# A nanobody against a Gorillibacterium zinc ribbon protein

The starting design was a nanobody that laid its three CDRs and part of its framework against a zinc ribbon domain-containing protein from Gorillibacterium.

Target: MMTSEMTICQSCAMPLTTPETFGTNADGSKNEEYCTYCMQDGIFLDDCSMEKQIEDCIPHVSNNNPYPDAGAARTAMHEIFPKLKRWSKER

Starting nanobody: QVQLQESGGGLVQPGGSLRLSCAASGFTSSILAMRWYRQAPGEEREFVAFIKWSSGSTNYADSVKGRFTISRDNGKNTLYLQMNSLKPEDTAVYFCVAAGRFEPNSWGQGTQVTVSS

The predicted pose of the binder on its target:
Amino acid sequence: MMTSEMTICQSCAMPLTTPETFGTNADGSKNEEYCTYCMQDGIFLDDCSMEKQIEDCIPHVSNNNPYPDAGAARTAMHEIFPKLKRWSKER
Amino acid sequence: QVQLQESGGGLVQPGGSLRLSCAASGFTSSILAMRWYRQAPGEEREFVAFIKWSSGSTNYADSVKGRFTISRDNGKNTLYLQMNSLKPEDTAVYFCVAAGRFEPNSWGQGTQVTVSS
Repeated sequence: MMTSEMTICQSCAMPLTTPETFGTNADGSKNEEYCTYCMQDGIFLDDCSMEKQIEDCIPHVSNNNPYPDAGAARTAMHEIFPKLKRWSKER
Repeated sequence: QVQLQESGGGLVQPGGSLRLSCAASGFTSSILAMRWYRQAPGEEREFVAFIKWSSGSTNYADSVKGRFTISRDNGKNTLYLQMNSLKPEDTAVYFCVAAGRFEPNSWGQGTQVTVSS
């Protein structure tokens, strides 16, 4: 009960709802902090900036999935991403 | 669709060397990372080596550190694995695995490496 209603990837905010969405640790076990699209084998898949990752995600979360358009997606992600573990430590 | 083709496998004596290649095509976005995995008969797939495509940063499984070197040619979308000081325990099918932003696990068909004892 102490967790948020939904656990999200600490890199891209994707919901972590099933073991298939979890990333993997270096030993092959599931990583419960980062999704499969962001972390494999305990390693982030790329070294991009927070801003680049936001821009790369926009096409995939626009068109009412869940955001109505790119502008809404960009605004929401710029509010969310700085609070995520990956990006709050980058500074 | 993404296609990955491994090559360079074969039969080699202990202490020998092989160089594997993996050609990638069909990505709709930039490749983020590529990896080598291996699987011996009756065993689970095992991580071998990882390279971040843009930066060239690498990581290795402890069992292969100092003997294997992962590298890539960005201009040709080709991944390499130089395997030196090969041991019978390295006998496996070696898989190339590639990740794009939204395609995190694209697998090749594998190439057989056999190290005779």

Numbering is sequential along each chain, not by an antibody scheme. The binder's L32, A33, F50 and A99 gathered around target L45, while its R35, K52 and R101 paired with target acids D41, D47 and D46/D56. Binder F102 lay against the helix bearing target C57 and H60.

All structures and effects on binding here were computed, not measured, and each verdict reflects how a prediction model scored the interface. Every step mutated the best design so far, called the reference.

## CDR3 and the target helix

Step 1 combined N59→R and R101→Q. N59 had rested on target I43, and R101 had bridged target D46 and D56. The variant was inferior by the score and could not be placed with confidence. Losing the salt bridges or crowding I43 might have been responsible.

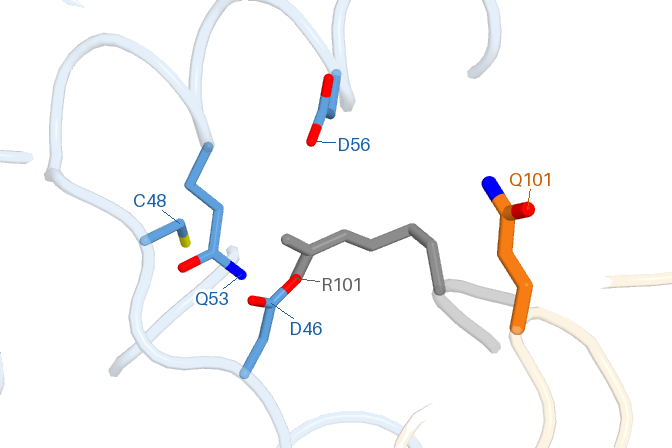
R101→Q near target D46 and D56, with the old side chain gray, the new one orange and target residues blue. Dashes in these pictures mark polar contacts in a single prediction; the description keeps to bonds found in a majority of the models.

In step 2, F102→S and P104→A changed the residues lying on target C57 and H60 and on target T36 and Y37, respectively. The score judged this inferior, and no reliable pose emerged. Both replacements plausibly gave up nonpolar contact, and removing proline may have loosened the loop.

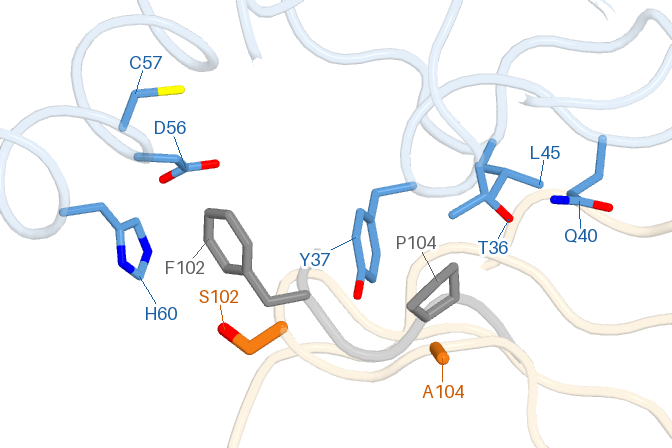
F102→S and P104→A beside target T36, Y37, C57 and H60.

Step 3 paired S54→R, at a CDR2 position without steady contact, with R101→N, removing the bridges to target D46 and D56. This design was superior by the score and became the reference. N101 only grazed D56, but R54 now paired with D46, despite lying near the target's own K52. CDR2 may thus have taken over the job of countering that acid. Binder R35 also gained a hydrogen bond to target Q40, and F102 replaced P104 against target Y37.

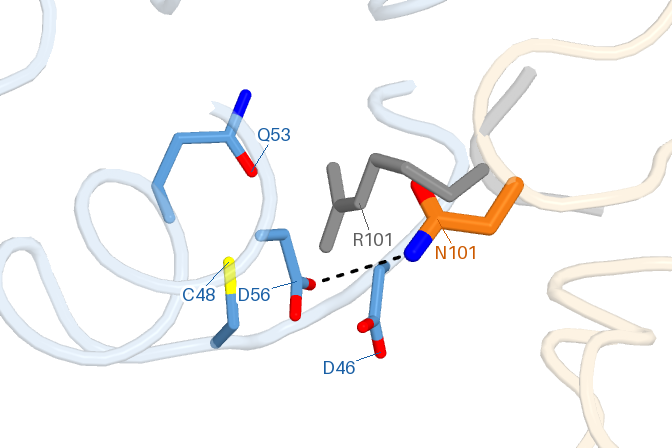
R101→N near target D46, Q53 and D56.

Step 4 introduced R35→Y, S57→K and F102→L. R35 had held target Q40 and D41, S57 had brushed target D47, and F102 had nestled among target C12, Y37, D56, C57 and H60. The result was far inferior by the score, with no trustworthy pose. Losing a charge pair and a broad ring together was a likely cause.

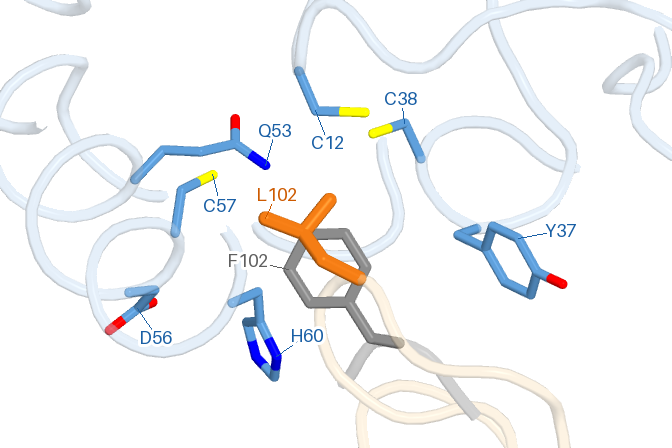
F102→L among target C12, Y37, C57 and H60.

## Around the loop from target Q40 to D47

Step 5 swapped basic residues: R35→K, facing target Q40 and D41, and K52→R, where lysine had bridged target D47. The score rated the pair superior, and both were carried forward. K35 kept the hydrogen bond and salt bridge, though A33 eased off target L45. R52 gave up its salt bridge but lay along target L45, D46 and D47 and hydrogen-bonded to the backbone of target F44. That broader fit may have helped, although neither swap was tested alone.

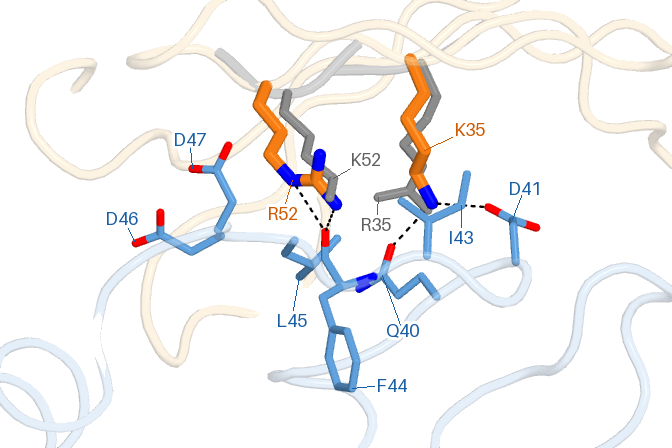
R35→K and K52→R along target Q40, D41 and F44 to D47.

Step 6 tried K35→R, N101→R and E103→I. K35 had bonded to target Q40 and D41, while N101 and E103 had only skimmed target D56 and Y37. By the score, this was inferior. R35 kept D41 but missed Q40, binder F47 left D41, and I103 remained peripheral. R101 settled on target Q53 without a salt bridge, so its charge apparently bought little.

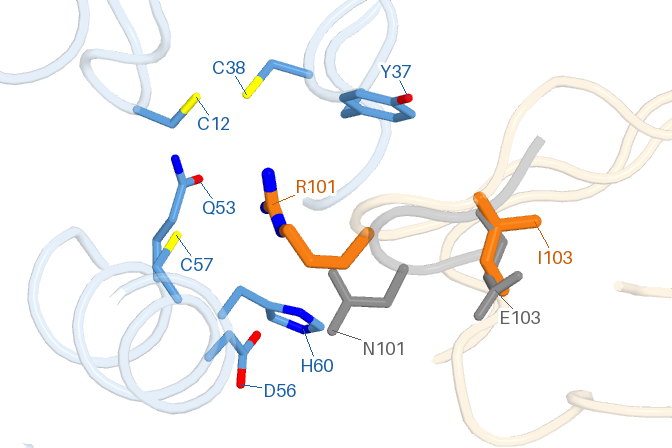
N101→R and E103→I near target Y37, Q53 and D56.

## The pocket at target H60 and the patch at L45

In step 7, F102→L replaced the ring touching target C12, Y37, C57 and H60, and E103→Y altered a residue just reaching target Y37. The variant came out inferior by the score. Leucine kept Y37 and H60 but lost both cysteines, and tyrosine added nothing. The smaller side chain probably underfilled the pocket.

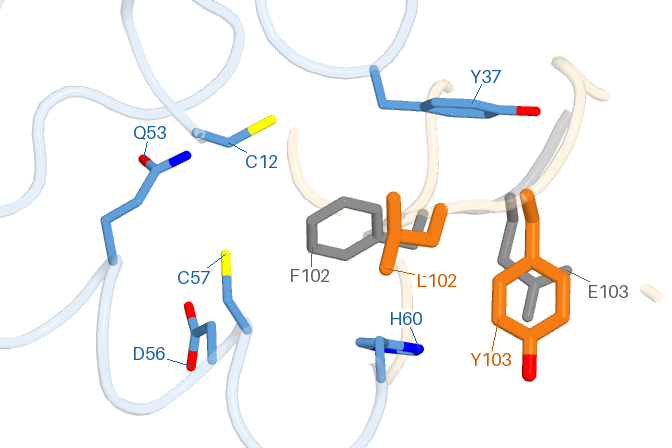
F102→L and E103→Y beside target C12, Y37, C57 and H60.

Step 8 made L32→Y and A33→G in CDR1, where leucine had pressed on target L45 and alanine had lightly touched it. The score was far inferior, and the binder's placement became uncertain. Tyrosine may have been too bulky, or glycine too flexible.

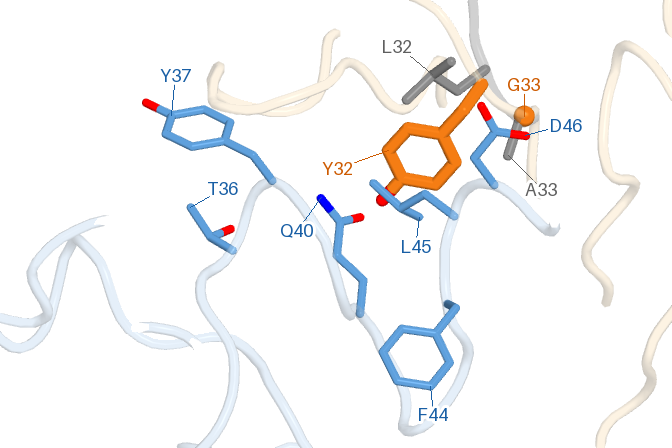
L32→Y and A33→G overlaid on the reference pose near target L45 and D46.

Step 9 coupled R54→Y, by then only marginally touching target D46, with F102→I in the pocket beside target H60. This too was inferior by the score. Y54 found no steady partner, and I102 merely grazed target Y37. A β-branched side chain seemed a poor substitute for the flat ring, though the lost charge could also have mattered.

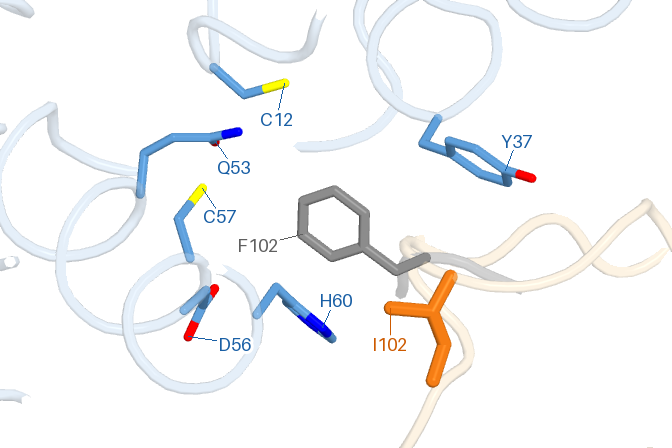
F102→I among target C12, Y37, C57 and H60.

Step 10 joined L32→Y to N59→Y, at residues resting on target L45 and I43, respectively. It proved far inferior by the score and yielded no dependable pose. Two large rings may have overcrowded this hydrophobic patch.

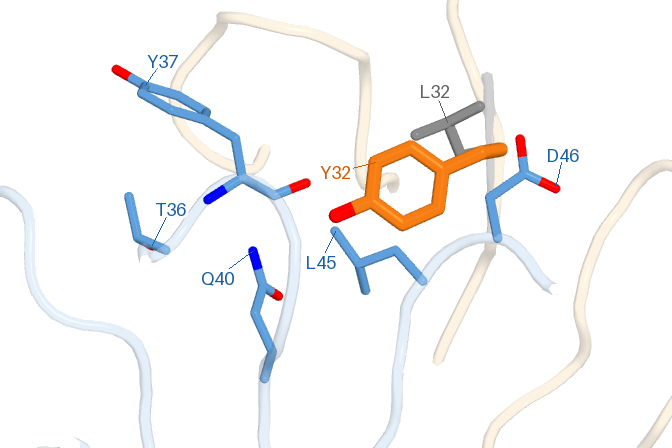
L32→Y overlaid on the reference pose beside target L45 and D46.

## CDR2 and the edge at target D47

Step 11 brought F50→E, R52→I and S55→Y. F50 had covered target I43 and L45, R52 had followed target F44 through D47, and S55 had hydrogen-bonded to D47. The score placed it far inferior to the reference, without a convincing pose. An acid facing hydrophobic side chains was probably costly, as was removing both hydrogen-bonding residues.

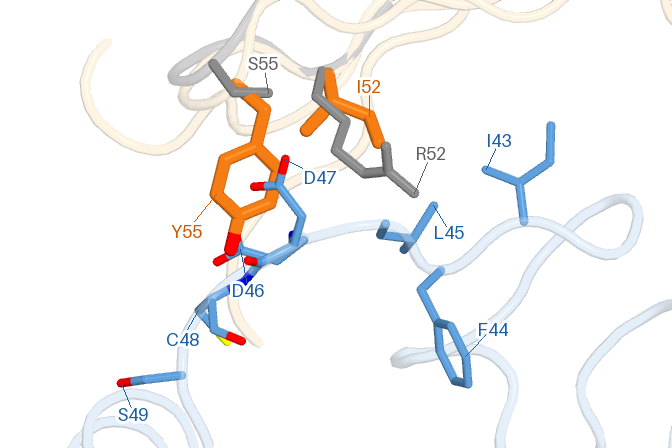
R52→I and S55→Y overlaid on the reference pose along target F44 to D47.

Step 12 combined L32→Y, R52→H and N105→E, altering contacts with target L45, the target F44 backbone and target Q40, respectively. Again the design was far inferior by the score, its position unresolved. Every variant carrying Y32 had fared this way, which suggested limited room there, although it never appeared alone.

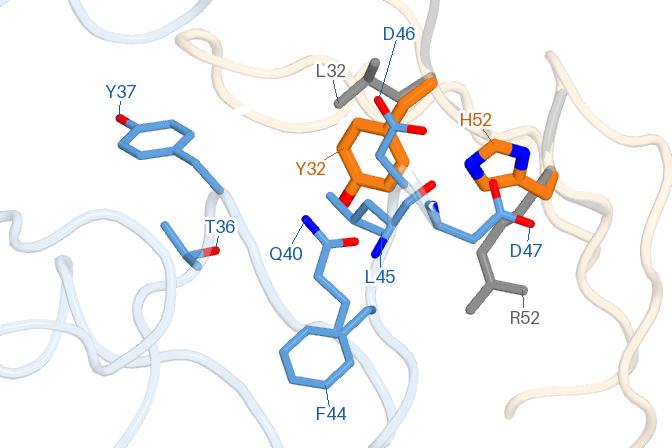
L32→Y and R52→H overlaid on the reference pose near target F44, L45 and D47.

Step 13 tested L32→V, R52→E and S55→K, at residues contacting target L45, F44 through D47, and D47, respectively. The score was inferior. V32 still lay on L45 and also touched D46, and K55 bonded to the backbone of D47. E52, however, lost the F44 bond and put negative charge beside D46, the likeliest liability.

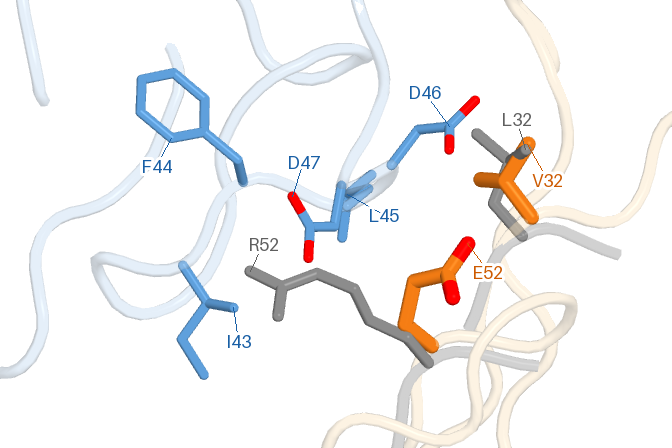
L32→V and R52→E near target F44, L45, D46 and D47.

## Across the interface

Step 14 made K35→R, opposite target Q40 and D41, and F102→M, in the pocket of target C12, Y37, C57 and H60. The pair scored as inferior. R35 kept both partners and A33 regained target L45, but binder F47 again left D41. Methionine, like leucine, missed both cysteines, reinforcing the case for a ring.

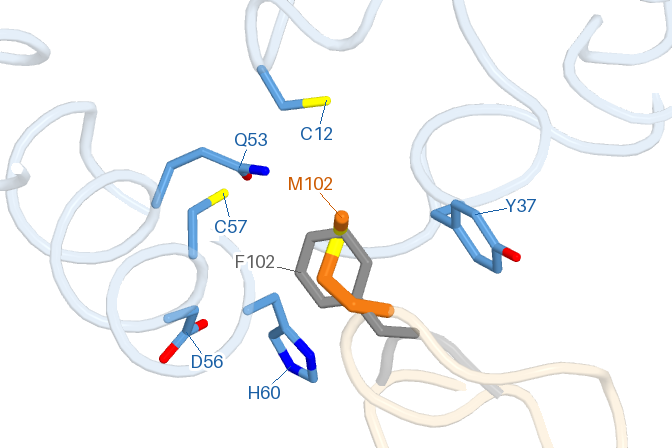
F102→M beside target C12, Y37, C57 and H60.

In step 15, R52→Q changed the residue bonded to the target F44 backbone, and W53→G removed a side chain with no steady contact. The score was essentially unchanged, and the reference stood. Q52 bonded to the backbones of target F44 and D47, while G53 stayed clear. Hydrogen bonding therefore seemed to matter more than positive charge at position 52.

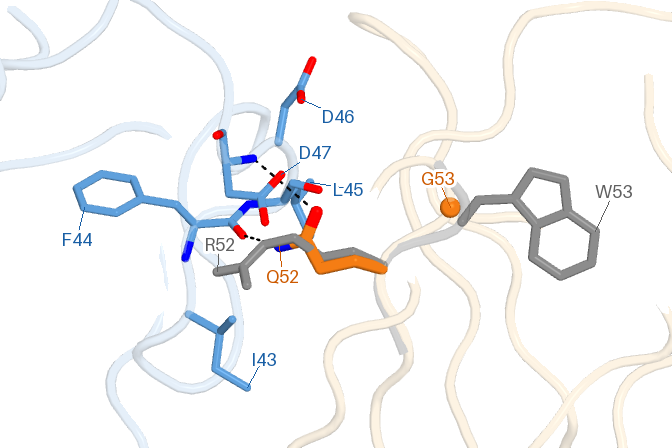
R52→Q and W53→G near target F44 and D47.

Step 16 introduced F50→L, N101→R and E103→R. F50 had lain on target I43 and L45, while N101 and E103 had brushed target D56 and Y37. This variant was superior by the score and became the reference. L50 kept only I43 and R103 stayed peripheral, but R101 bridged target D46 and D56, as it had not in step 6. Added positive charge plausibly suited this acidic surface, though no single mutation could be credited.

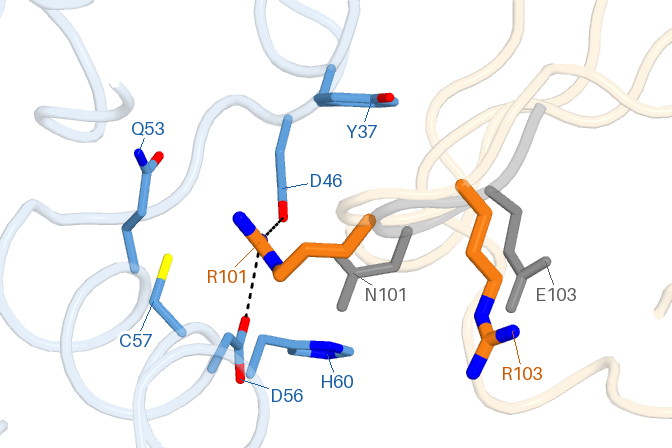
N101→R and E103→R near target Y37, D46 and D56.

## What the target asked of a binder

The step 16 design was the best overall, far superior to the start by the score, with a confidently predicted interface. It carried R35→K, F50→L, K52→R, S54→R and E103→R, with R101 restored.

Its sequence: QVQLQESGGGLVQPGGSLRLSCAASGFTSSILAMKWYRQAPGEEREFVALIRWRSGSTNYADSVKGRFTISRDNGKNTLYLQMNSLKPEDTAVYFCVAAGRFRPNSWGQGTQVTVSS

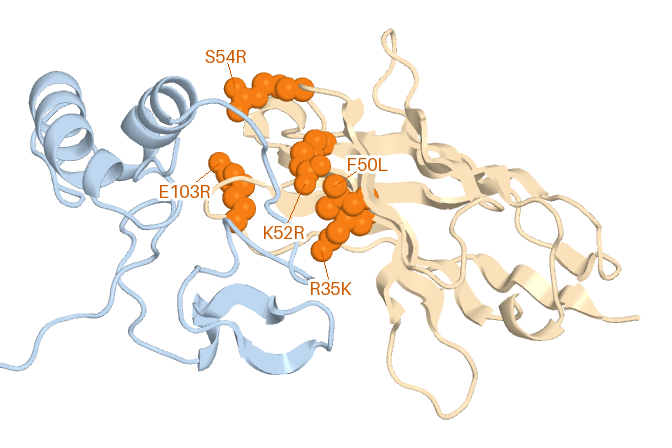
The final complex, with the target pale blue, the binder pale orange and side chains differing from the start as orange spheres.

The predictions favored basic binder residues facing the target's acids: K35 at D41, and R54 and R101 at D46 and D56, with the value of R101 depending on its surroundings. Position 52 suited a long hydrogen-bond donor, arginine or glutamine, reaching the target F44 backbone. Small polar S55 and S57 served target D47.

They also favored compact nonpolar L32, A33 and A99 on target L45, a hydrophobic residue at 50 on target I43, and phenylalanine at 102 against target C12, M14, Y37, C57 and H60. The choices to avoid, all inferred from combined mutations, were tyrosine at 32, acids at 50 or 52, loss of the charge at 35, and smaller or nonaromatic side chains at 102.